# Fitting a minibinder to an acidic protein surface

This site on an acyl carrier protein from the Terrabacteria group mixes nonpolar side chains with many aspartates and glutamates. A binder must cover the former while leaving the latter access to water or supplying them with polar partners. The candidate here is a helical minibinder of 72 residues.

Target sequence: MTAEEIFKTMQDLIAEQFAIDAEEITMDSSFVDDLGADSVDLVELVMAMEEEFDVGEIDEEDLAGLKTVRDCVQYLNHKINS

Starting binder sequence: SAEAYQEFFDVFFAVAVYIRRHMGYVFTESERKLIDELEPKLFERFVEEGLSPDEAWDLILEQVIELIKKNN

Structure prediction before any mutation:
């Protein structure tokens, strides 16, 4: 998958999990600060990411680094394409 | 401080993922509200007691499990 394809998929997942409009979501959106996610929102997003992209369990160290949409796209790009 | 809150939040999030993943537990809407109320209280304890990340992990897990038990 390309980074563009990953981003488009992430937009759909976030829109579904956070119940917001996909068009409001950019690469630089912060889940907490910009999109208003709470802890439960983030948990369900992680579960949806693991299932959608089939990347296995995201470990605790990597979870801490997932603050923006770009962080998720970069993580997934690395996991899928390296 | 902002740094202290970020450190606490990372642990809180990791515990919540652990519960969802290893206990197979999906939080209800009522539990979501209770968790939102619980989080700042546990952060206050984290700061006041000078808890390490490992100590915070144990505290958060204990308190969230108790919340689930009381709510079920």
């Amino acid at each position: 998958m390309t980074a563009e394809e990953i981003f488009k998929t992430m937009q759909d997942l976030i829109a579904e999990q956070f119940a917001i409009d996909a068009e409001e979501i950019t690469m630089d959106s912060s889940f907490v600060d910009d999109l208003g996610a709470d802890s439960v929102d983030l948990v369900e997003l992680v579960m949806a990411m693991e299932e959608e992209f089939d990347v296995g369990e995201i470990d605790e160290e990597d979870l801490a680094g997932l603050k923006t949409v770009r962080d998720c796209v970069q993580y997934l790009n690395h996991k899928i394409n390296s | 401080s902002a740094e202290a809150y970020q450190e606490f939040f990372d642990v809180f999030f990791a515990v919540a993922v652990y519960i969802r993943r290893h206990m197979g537990y999906v939080f209800t809407e009522s539990e979501r509200k209770l968790i939102d109320e619980l989080e700042p209280k546990l952060f206050e304890r984290f700061v006041e007691e000078g808890l390490s990340p490992d100590e915070a992990w144990d505290l958060i897990l204990e308190q969230v499990i108790e919340l689930i038990k009381k709510n079920n």

Every verdict on binding comes from computation, as does every structure, and nothing is measured. Each mutant carries one replacement and is compared with the parent, meaning the best design so far. A replacement is carried forward only if it improves on that parent.

## The first helix and the following loop

Should p.Phe9Trp be considered a downgrade from the parent? No, it is predicted to be essentially a lateral move. Phe9, in the binder's first helix, rests against target Leu42. The larger tryptophan keeps that contact and also reaches target Val32 and Ser39, but the wider coverage brings no evident benefit, so phenylalanine stays.

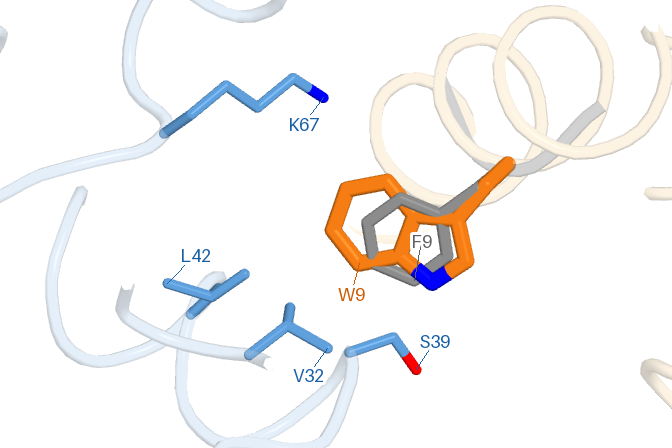
The p.Phe9Trp replacement, with the old side chain gray, the new one orange, and target Val32, Ser39, Leu42 and Lys67 blue. Dashes in these pictures mark polar contacts in a single prediction; some don't hold up in repeat predictions, and the text doesn't count them.

Is p.Phe27Tyr affinity-enhancing, affinity-reducing or neutral? Neutral, by prediction. Either ring at this binder loop position lies against target Val40, and the added hydroxyl finds no hydrogen-bond partner on the target. Elsewhere, binder Asp10, Val17 and Trp57 gain contact with target Ala64, Val43 and Glu60, respectively, without lifting the mutant above its parent.

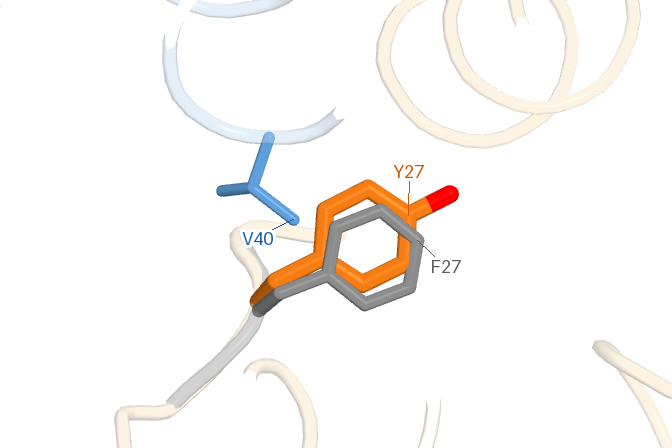
The p.Phe27Tyr replacement beside target Val40.

## Side chains facing the target's carboxylates

Does p.Arg32Tyr weaken or strengthen binding? It greatly weakens predicted binding. Arg32, in the binder's second helix, forms salt bridges with target Asp38 and Asp41 and leans on Val40. The mutant cannot be placed reliably on the target, so its contacts are unknown. A rigid, bulky ring may fit poorly where a flexible chain lies comfortably. Arginine is retained.

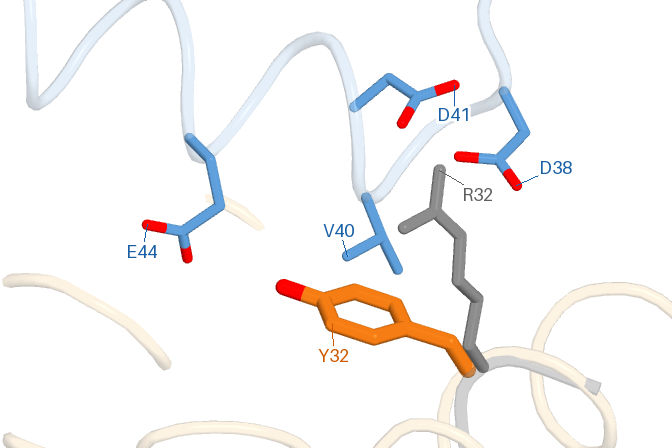
The p.Arg32Tyr mutant laid onto the parent's pose, with target Asp38, Val40, Asp41 and Glu44.

Is p.Arg21Lys a step down from the parent? No, the model puts them about level. From the binder's first helix, Arg21 pairs with target Glu50 and Glu57 and hydrogen-bonds to the Ile58 backbone. Lysine loses the backbone bond but keeps the salt bridges and meets target Met47, while binder His22 gains a hydrogen bond to target Glu57. The exchanges appear to balance.

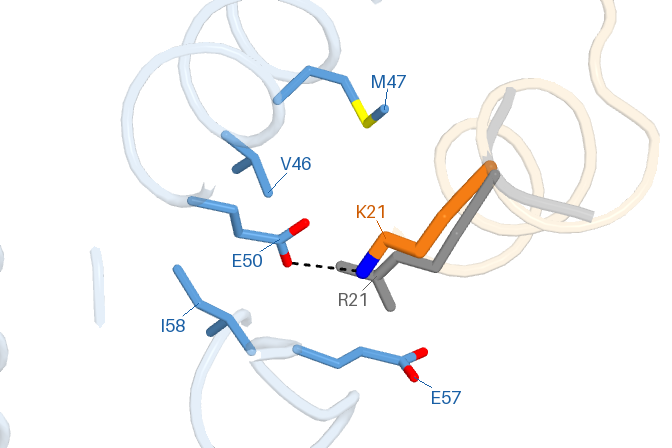
The p.Arg21Lys replacement among target Val46, Met47, Glu50, Glu57 and Ile58.

Would you class p.Ala14Lys as raising affinity, lowering it or neutral? Its computed effect is neutral. Ala14, in the binder's first helix, sits against target Glu60. Lysine offers a complementary charge, yet it only grazes that glutamate and forms no salt bridge. Meanwhile binder Phe9 gains contact with target Ser39, and binder Arg20 loses its packing against target Glu44.

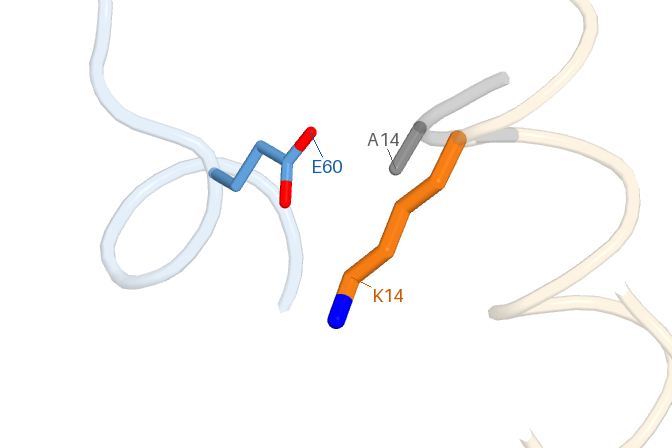
The p.Ala14Lys replacement next to target Glu60.

## The nonpolar patch and its margins

Does p.Phe13Val loosen or tighten binding? It tightens predicted binding, and this mutant becomes the parent. Phe13, in the binder's first helix, contacts target Leu42, Val43, Val46 and Leu63, whereas valine meets Ser39 and Leu42. Around it, binder Phe9, Asp10 and Val17 gain contact with target Ser39, Ala64 and Val43, respectively. The smaller side chain plausibly lets the surrounding helix settle more closely.

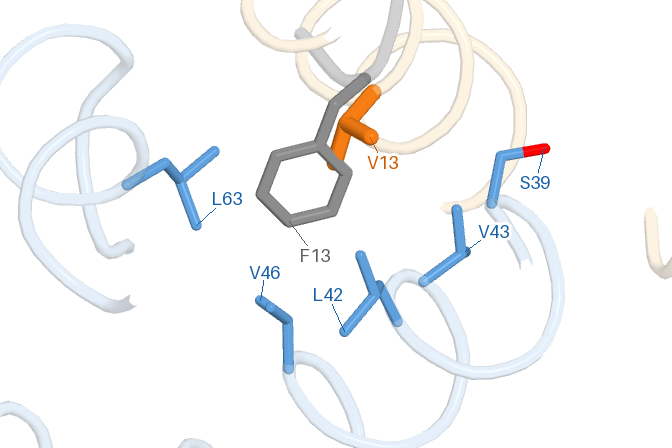
The p.Phe13Val replacement with target Ser39, Leu42, Val43, Val46 and Leu63.

Should we regard p.Ala16Leu as a downgrade? No, it is a predicted upgrade and joins Val13 in the parent. Ala16, about a turn farther along the binder helix, scarcely reaches target Val43. Leucine extends far enough to press against both Val43 and Ser39, probably filling space that a methyl group leaves empty.

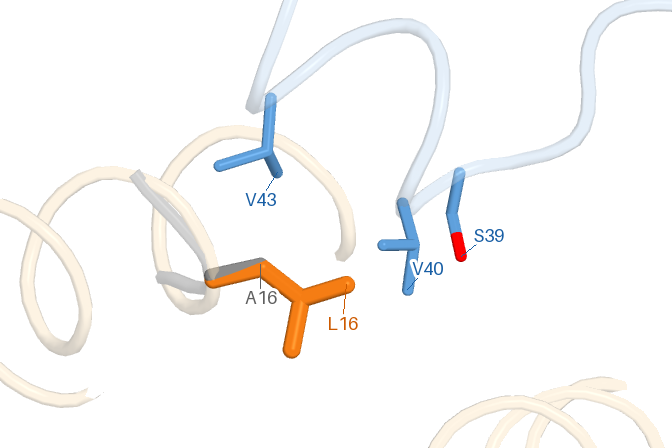
The p.Ala16Leu replacement facing target Ser39, Val40 and Val43.

Does p.Glu39Leu count as affinity-enhancing, affinity-reducing or neutral? The prediction is neutral. Glu39, in the binder's second helix, only brushes the target's Ser39, and leucine makes no consistent contact with the target. A nonpolar side chain presumably has little to bury here, and glutamate stays.

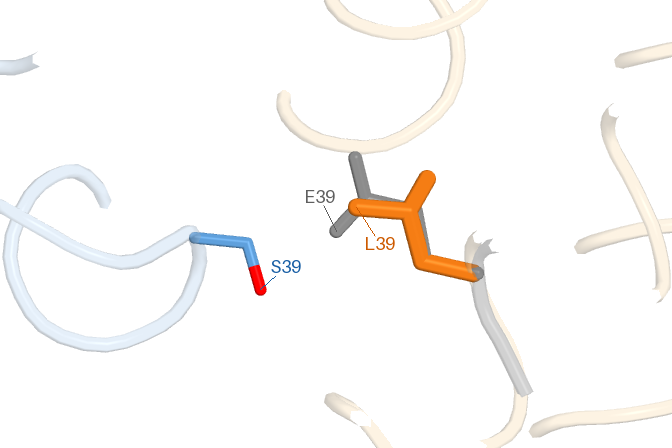
The binder's p.Glu39Leu replacement near target Ser39.

Is binding weaker or stronger with p.Val17Tyr? Stronger, in the model, and Tyr17 is carried forward. In the binder's first helix, Val17 touches target Val43 and Leu63. Tyrosine stretches across target Val46, Met47, Glu50, Glu57 and Leu63, hydrogen-bonding to Glu50 and the Ile58 backbone. A nonpolar ring with a polar tip seems well matched to this mixed surface.

The neighbours adjust as well. Binder Val13 trades target Leu42 for Leu63, and binder Leu16 loses target Val43. Binder Arg21 now lies against target Glu50, and binder His22 hydrogen-bonds to target Glu57.

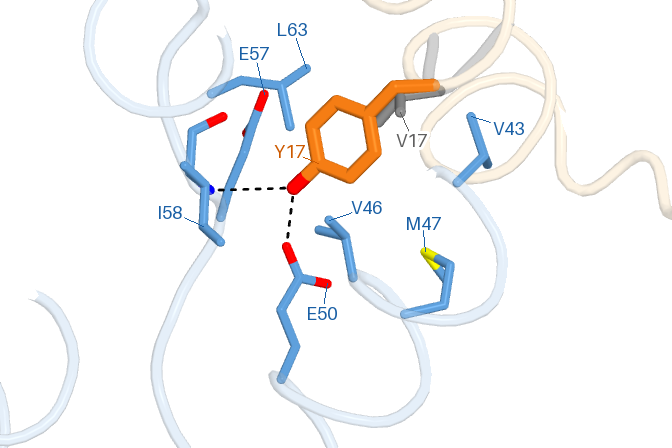
The p.Val17Tyr replacement amid target Val43, Val46, Met47, Glu50, Glu57, Ile58 and Leu63.

With Tyr17 in the parent, is p.Glu39Leu a downgrade? No, it is again computed as a sideways move. The binder glutamate's faint touch on target Ser39 gives way to a leucine with no lasting partner. Binder Val13 also loses contact with target Leu63, at no apparent cost.

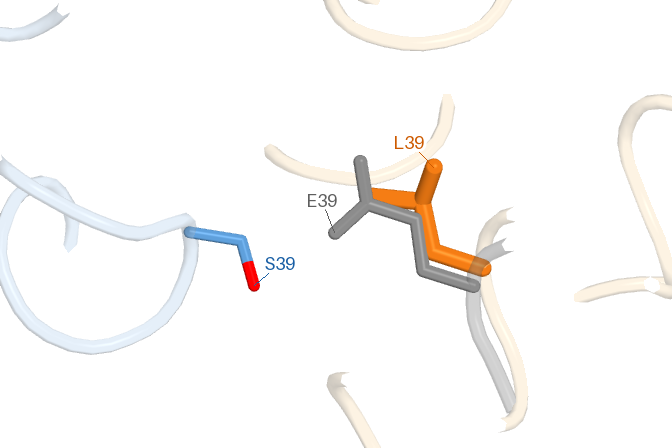
The p.Glu39Leu replacement in this parent, shown with target Ser39.

How should p.Leu16Tyr be classified: affinity-enhancing, affinity-reducing or neutral? It is predicted to be strongly affinity-reducing, so leucine stays. Binder Leu16 rests on target Ser39, while tyrosine instead meets Val40 and Val43 and hydrogen-bonds to Glu44. Binder Tyr17 also gains target Val43. However, binder Arg21 loses its packing against target Glu50 and its salt bridge to Glu57, and binder Phe27 comes away from target Val40. The ring may win its own contacts by disturbing the wider fit.

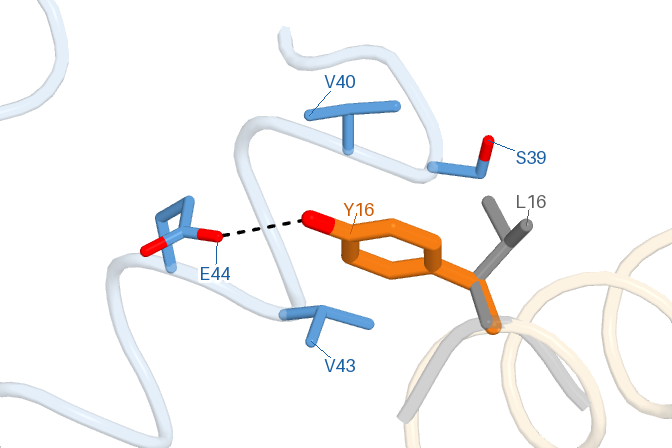
The p.Leu16Tyr replacement with target Ser39, Val40, Val43 and Glu44.

## The salt bridges around the patch

Does p.Arg32Lys weaken or strengthen binding? Neither; predicted binding holds steady. Lysine in the binder's second helix reproduces arginine's salt bridges to target Asp38 and Asp41 and its contact with Val40, and adds packing against Asp38. Binder Leu16 also reaches target Val40. One flexible, positive side chain appears to stand in for the other.

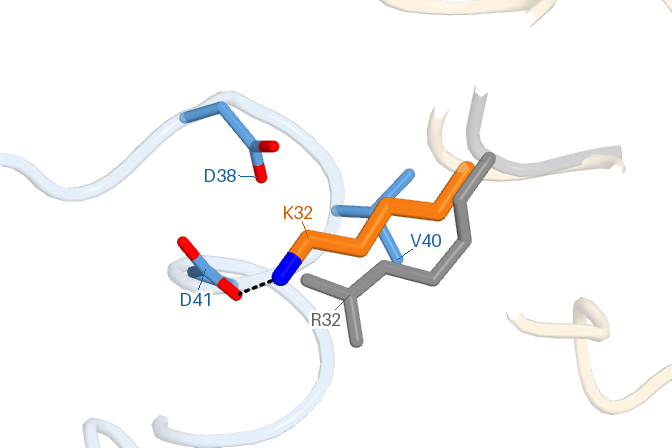
The p.Arg32Lys replacement beside target Asp38, Val40 and Asp41.

Is p.Asp10Leu a downgrade from the parent? Yes, a predicted downgrade. Asp10, in the binder's first helix, touches target Ala64 and forms a salt bridge with Lys67. Leucine preserves the Ala64 contact but cannot pair with the lysine, and binder Val13 loses target Leu63. The missing charge pair is a likely cause, and aspartate is kept.

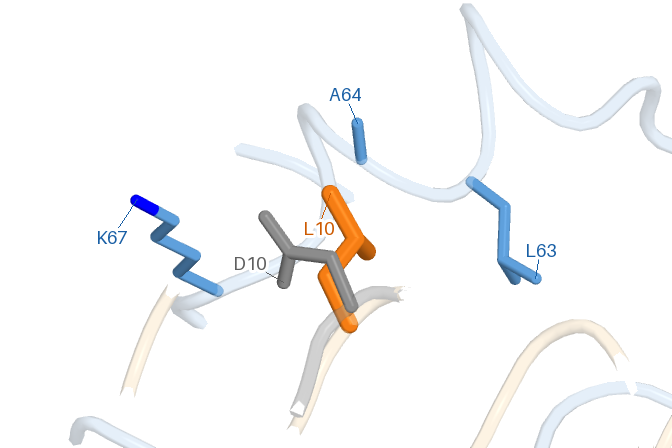
The p.Asp10Leu replacement near target Leu63, Ala64 and Lys67.

Is the effect of p.Arg21Tyr on affinity favorable, unfavorable or neutral? Neutral, as modelled. Binder Arg21 lies along target Met47, Glu50 and Glu57 and forms salt bridges with the glutamates. Tyrosine covers the same residues, giving up the charge pairs and adding a hydrogen bond to the Glu57 backbone. Positive charge therefore seems dispensable here when packing and a polar contact remain.

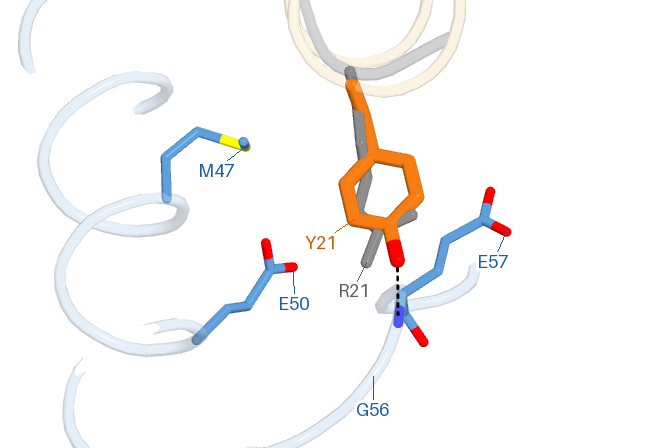
The p.Arg21Tyr replacement against target Met47, Glu50, Gly56 and Glu57.

## Along the target's valine-rich helix

Does p.Val13Phe make binding weaker or stronger? Weaker, according to the prediction. Binder Val13 contacts target Ser39 and Leu63. The restored phenylalanine reaches target Leu42, Val43 and Leu63, but binder Tyr17 loses target Met47. Valine is thus preferred in both backgrounds, consistent with a large ring here hindering its neighbours.

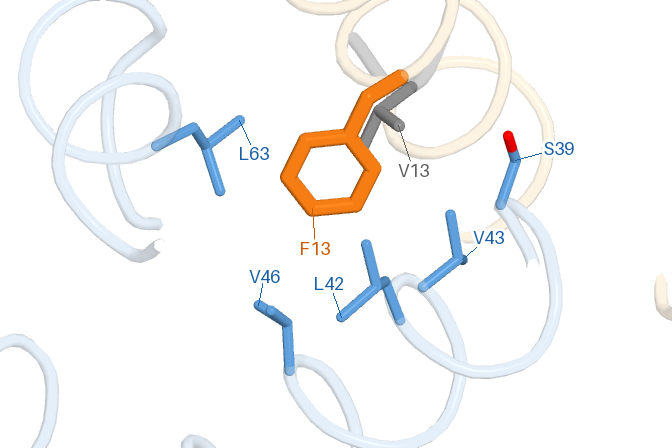
The p.Val13Phe replacement among target Ser39, Leu42, Val43, Val46 and Leu63.

Should p.Arg32Ser be counted a step down? No, it is expected to bind about as well as the parent. Serine keeps contact with target Val40 but forfeits the salt bridges to Asp38 and Asp41. Binder Tyr17 gains target Val43, while binder Phe9 loses target Ser39. Because the charge can go, tyrosine's poor result at binder position 32 more likely reflects bulk or shape, although that mutant has an earlier parent.

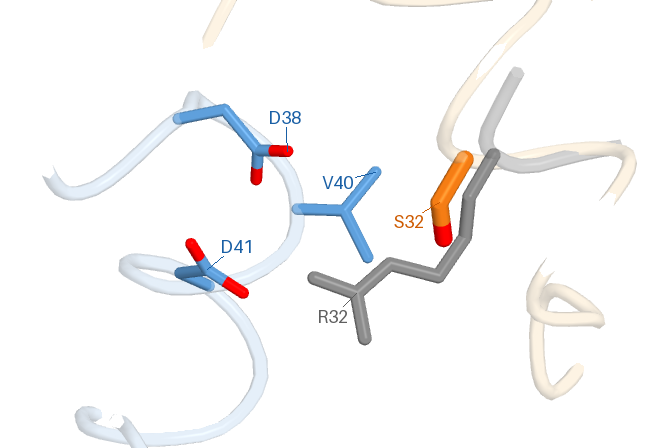
The p.Arg32Ser replacement facing target Asp38, Val40 and Asp41.

Is p.Tyr17Glu affinity-enhancing, affinity-reducing or neutral? Affinity-reducing, by a large computed margin. Glutamate gives up the binder tyrosine's hydrogen bonds and most of its packing, keeping target Leu63 and lying against Asp59 and Glu60. Binder Arg21 loses packing against target Met47 and Glu50, as does binder His22 against target Glu57, although binder Leu16 gains target Val40. Losing the ring and placing a negative charge among acids probably both contribute. Tyrosine stays.

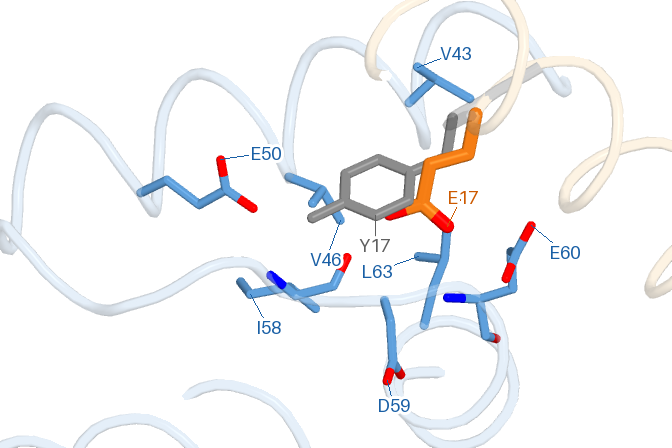
The p.Tyr17Glu replacement with target Val43, Val46, Glu50, Ile58, Asp59, Glu60 and Leu63.

Does p.Leu16Met weaken or strengthen binding? Neither; the prediction is about the same. Where binder Leu16 sits against target Ser39, methionine lightly skims Ser39, Val40 and Val43. Binder Arg32 gains packing against target Asp38, and binder Ile35 loses target Val40. A flexible nonpolar chain seems easier to accommodate here than a tyrosine ring, but offers no advantage over leucine.

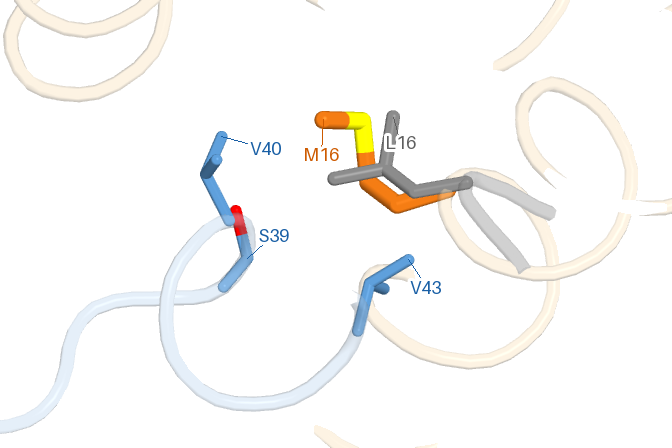
The p.Leu16Met replacement beside target Ser39, Val40 and Val43.

## The interface as a whole

The best design is p.Phe13Val + p.Ala16Leu + p.Val17Tyr. It is predicted to bind far better than the starting design, and its interface is modelled with confidence.

Final binder sequence: SAEAYQEFFDVFVAVLYYIRRHMGYVFTESERKLIDELEPKLFERFVEEGLSPDEAWDLILEQVIELIKKNN

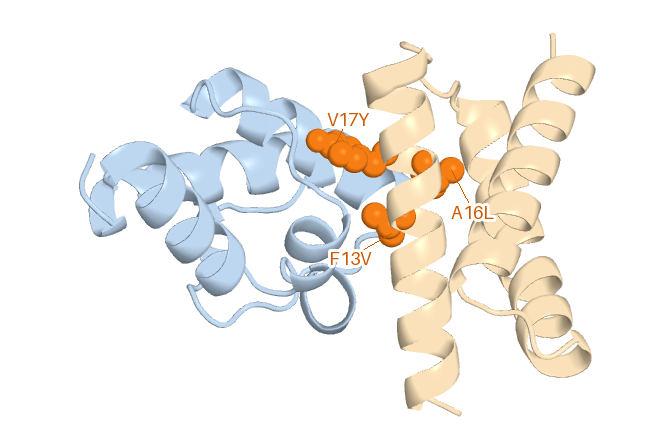
The final complex, with the target pale blue, the binder pale orange and the side chains that differ from the start as orange spheres.

The predictions favor an interface carried mainly by the binder's first helix, with side chains sized to their places. Position 13 does better with compact valine than with phenylalanine. Position 16 suits a medium-sized nonpolar chain, leucine or methionine. Position 17 favors tyrosine, which covers target Val46, Met47 and Leu63 while hydrogen-bonding to Glu50 and the Ile58 backbone. Binder Phe9 and Phe27 add packing, and each tolerates the other aromatic residue tried.

Charge matters unevenly. The predictions favor keeping binder Asp10 opposite target Lys67, whereas binder position 21 accepts lysine or tyrosine and position 32 accepts lysine or serine. Binder Arg20 pairs with target Glu44, but no mutant tests its importance. Lysine at binder position 14 and leucine at 39 hardly engage the target and bring no gain.

The binder residues to avoid, on these predictions, are leucine at 10, phenylalanine at 13 and, above all, tyrosine at 16 or 32 and glutamate at 17.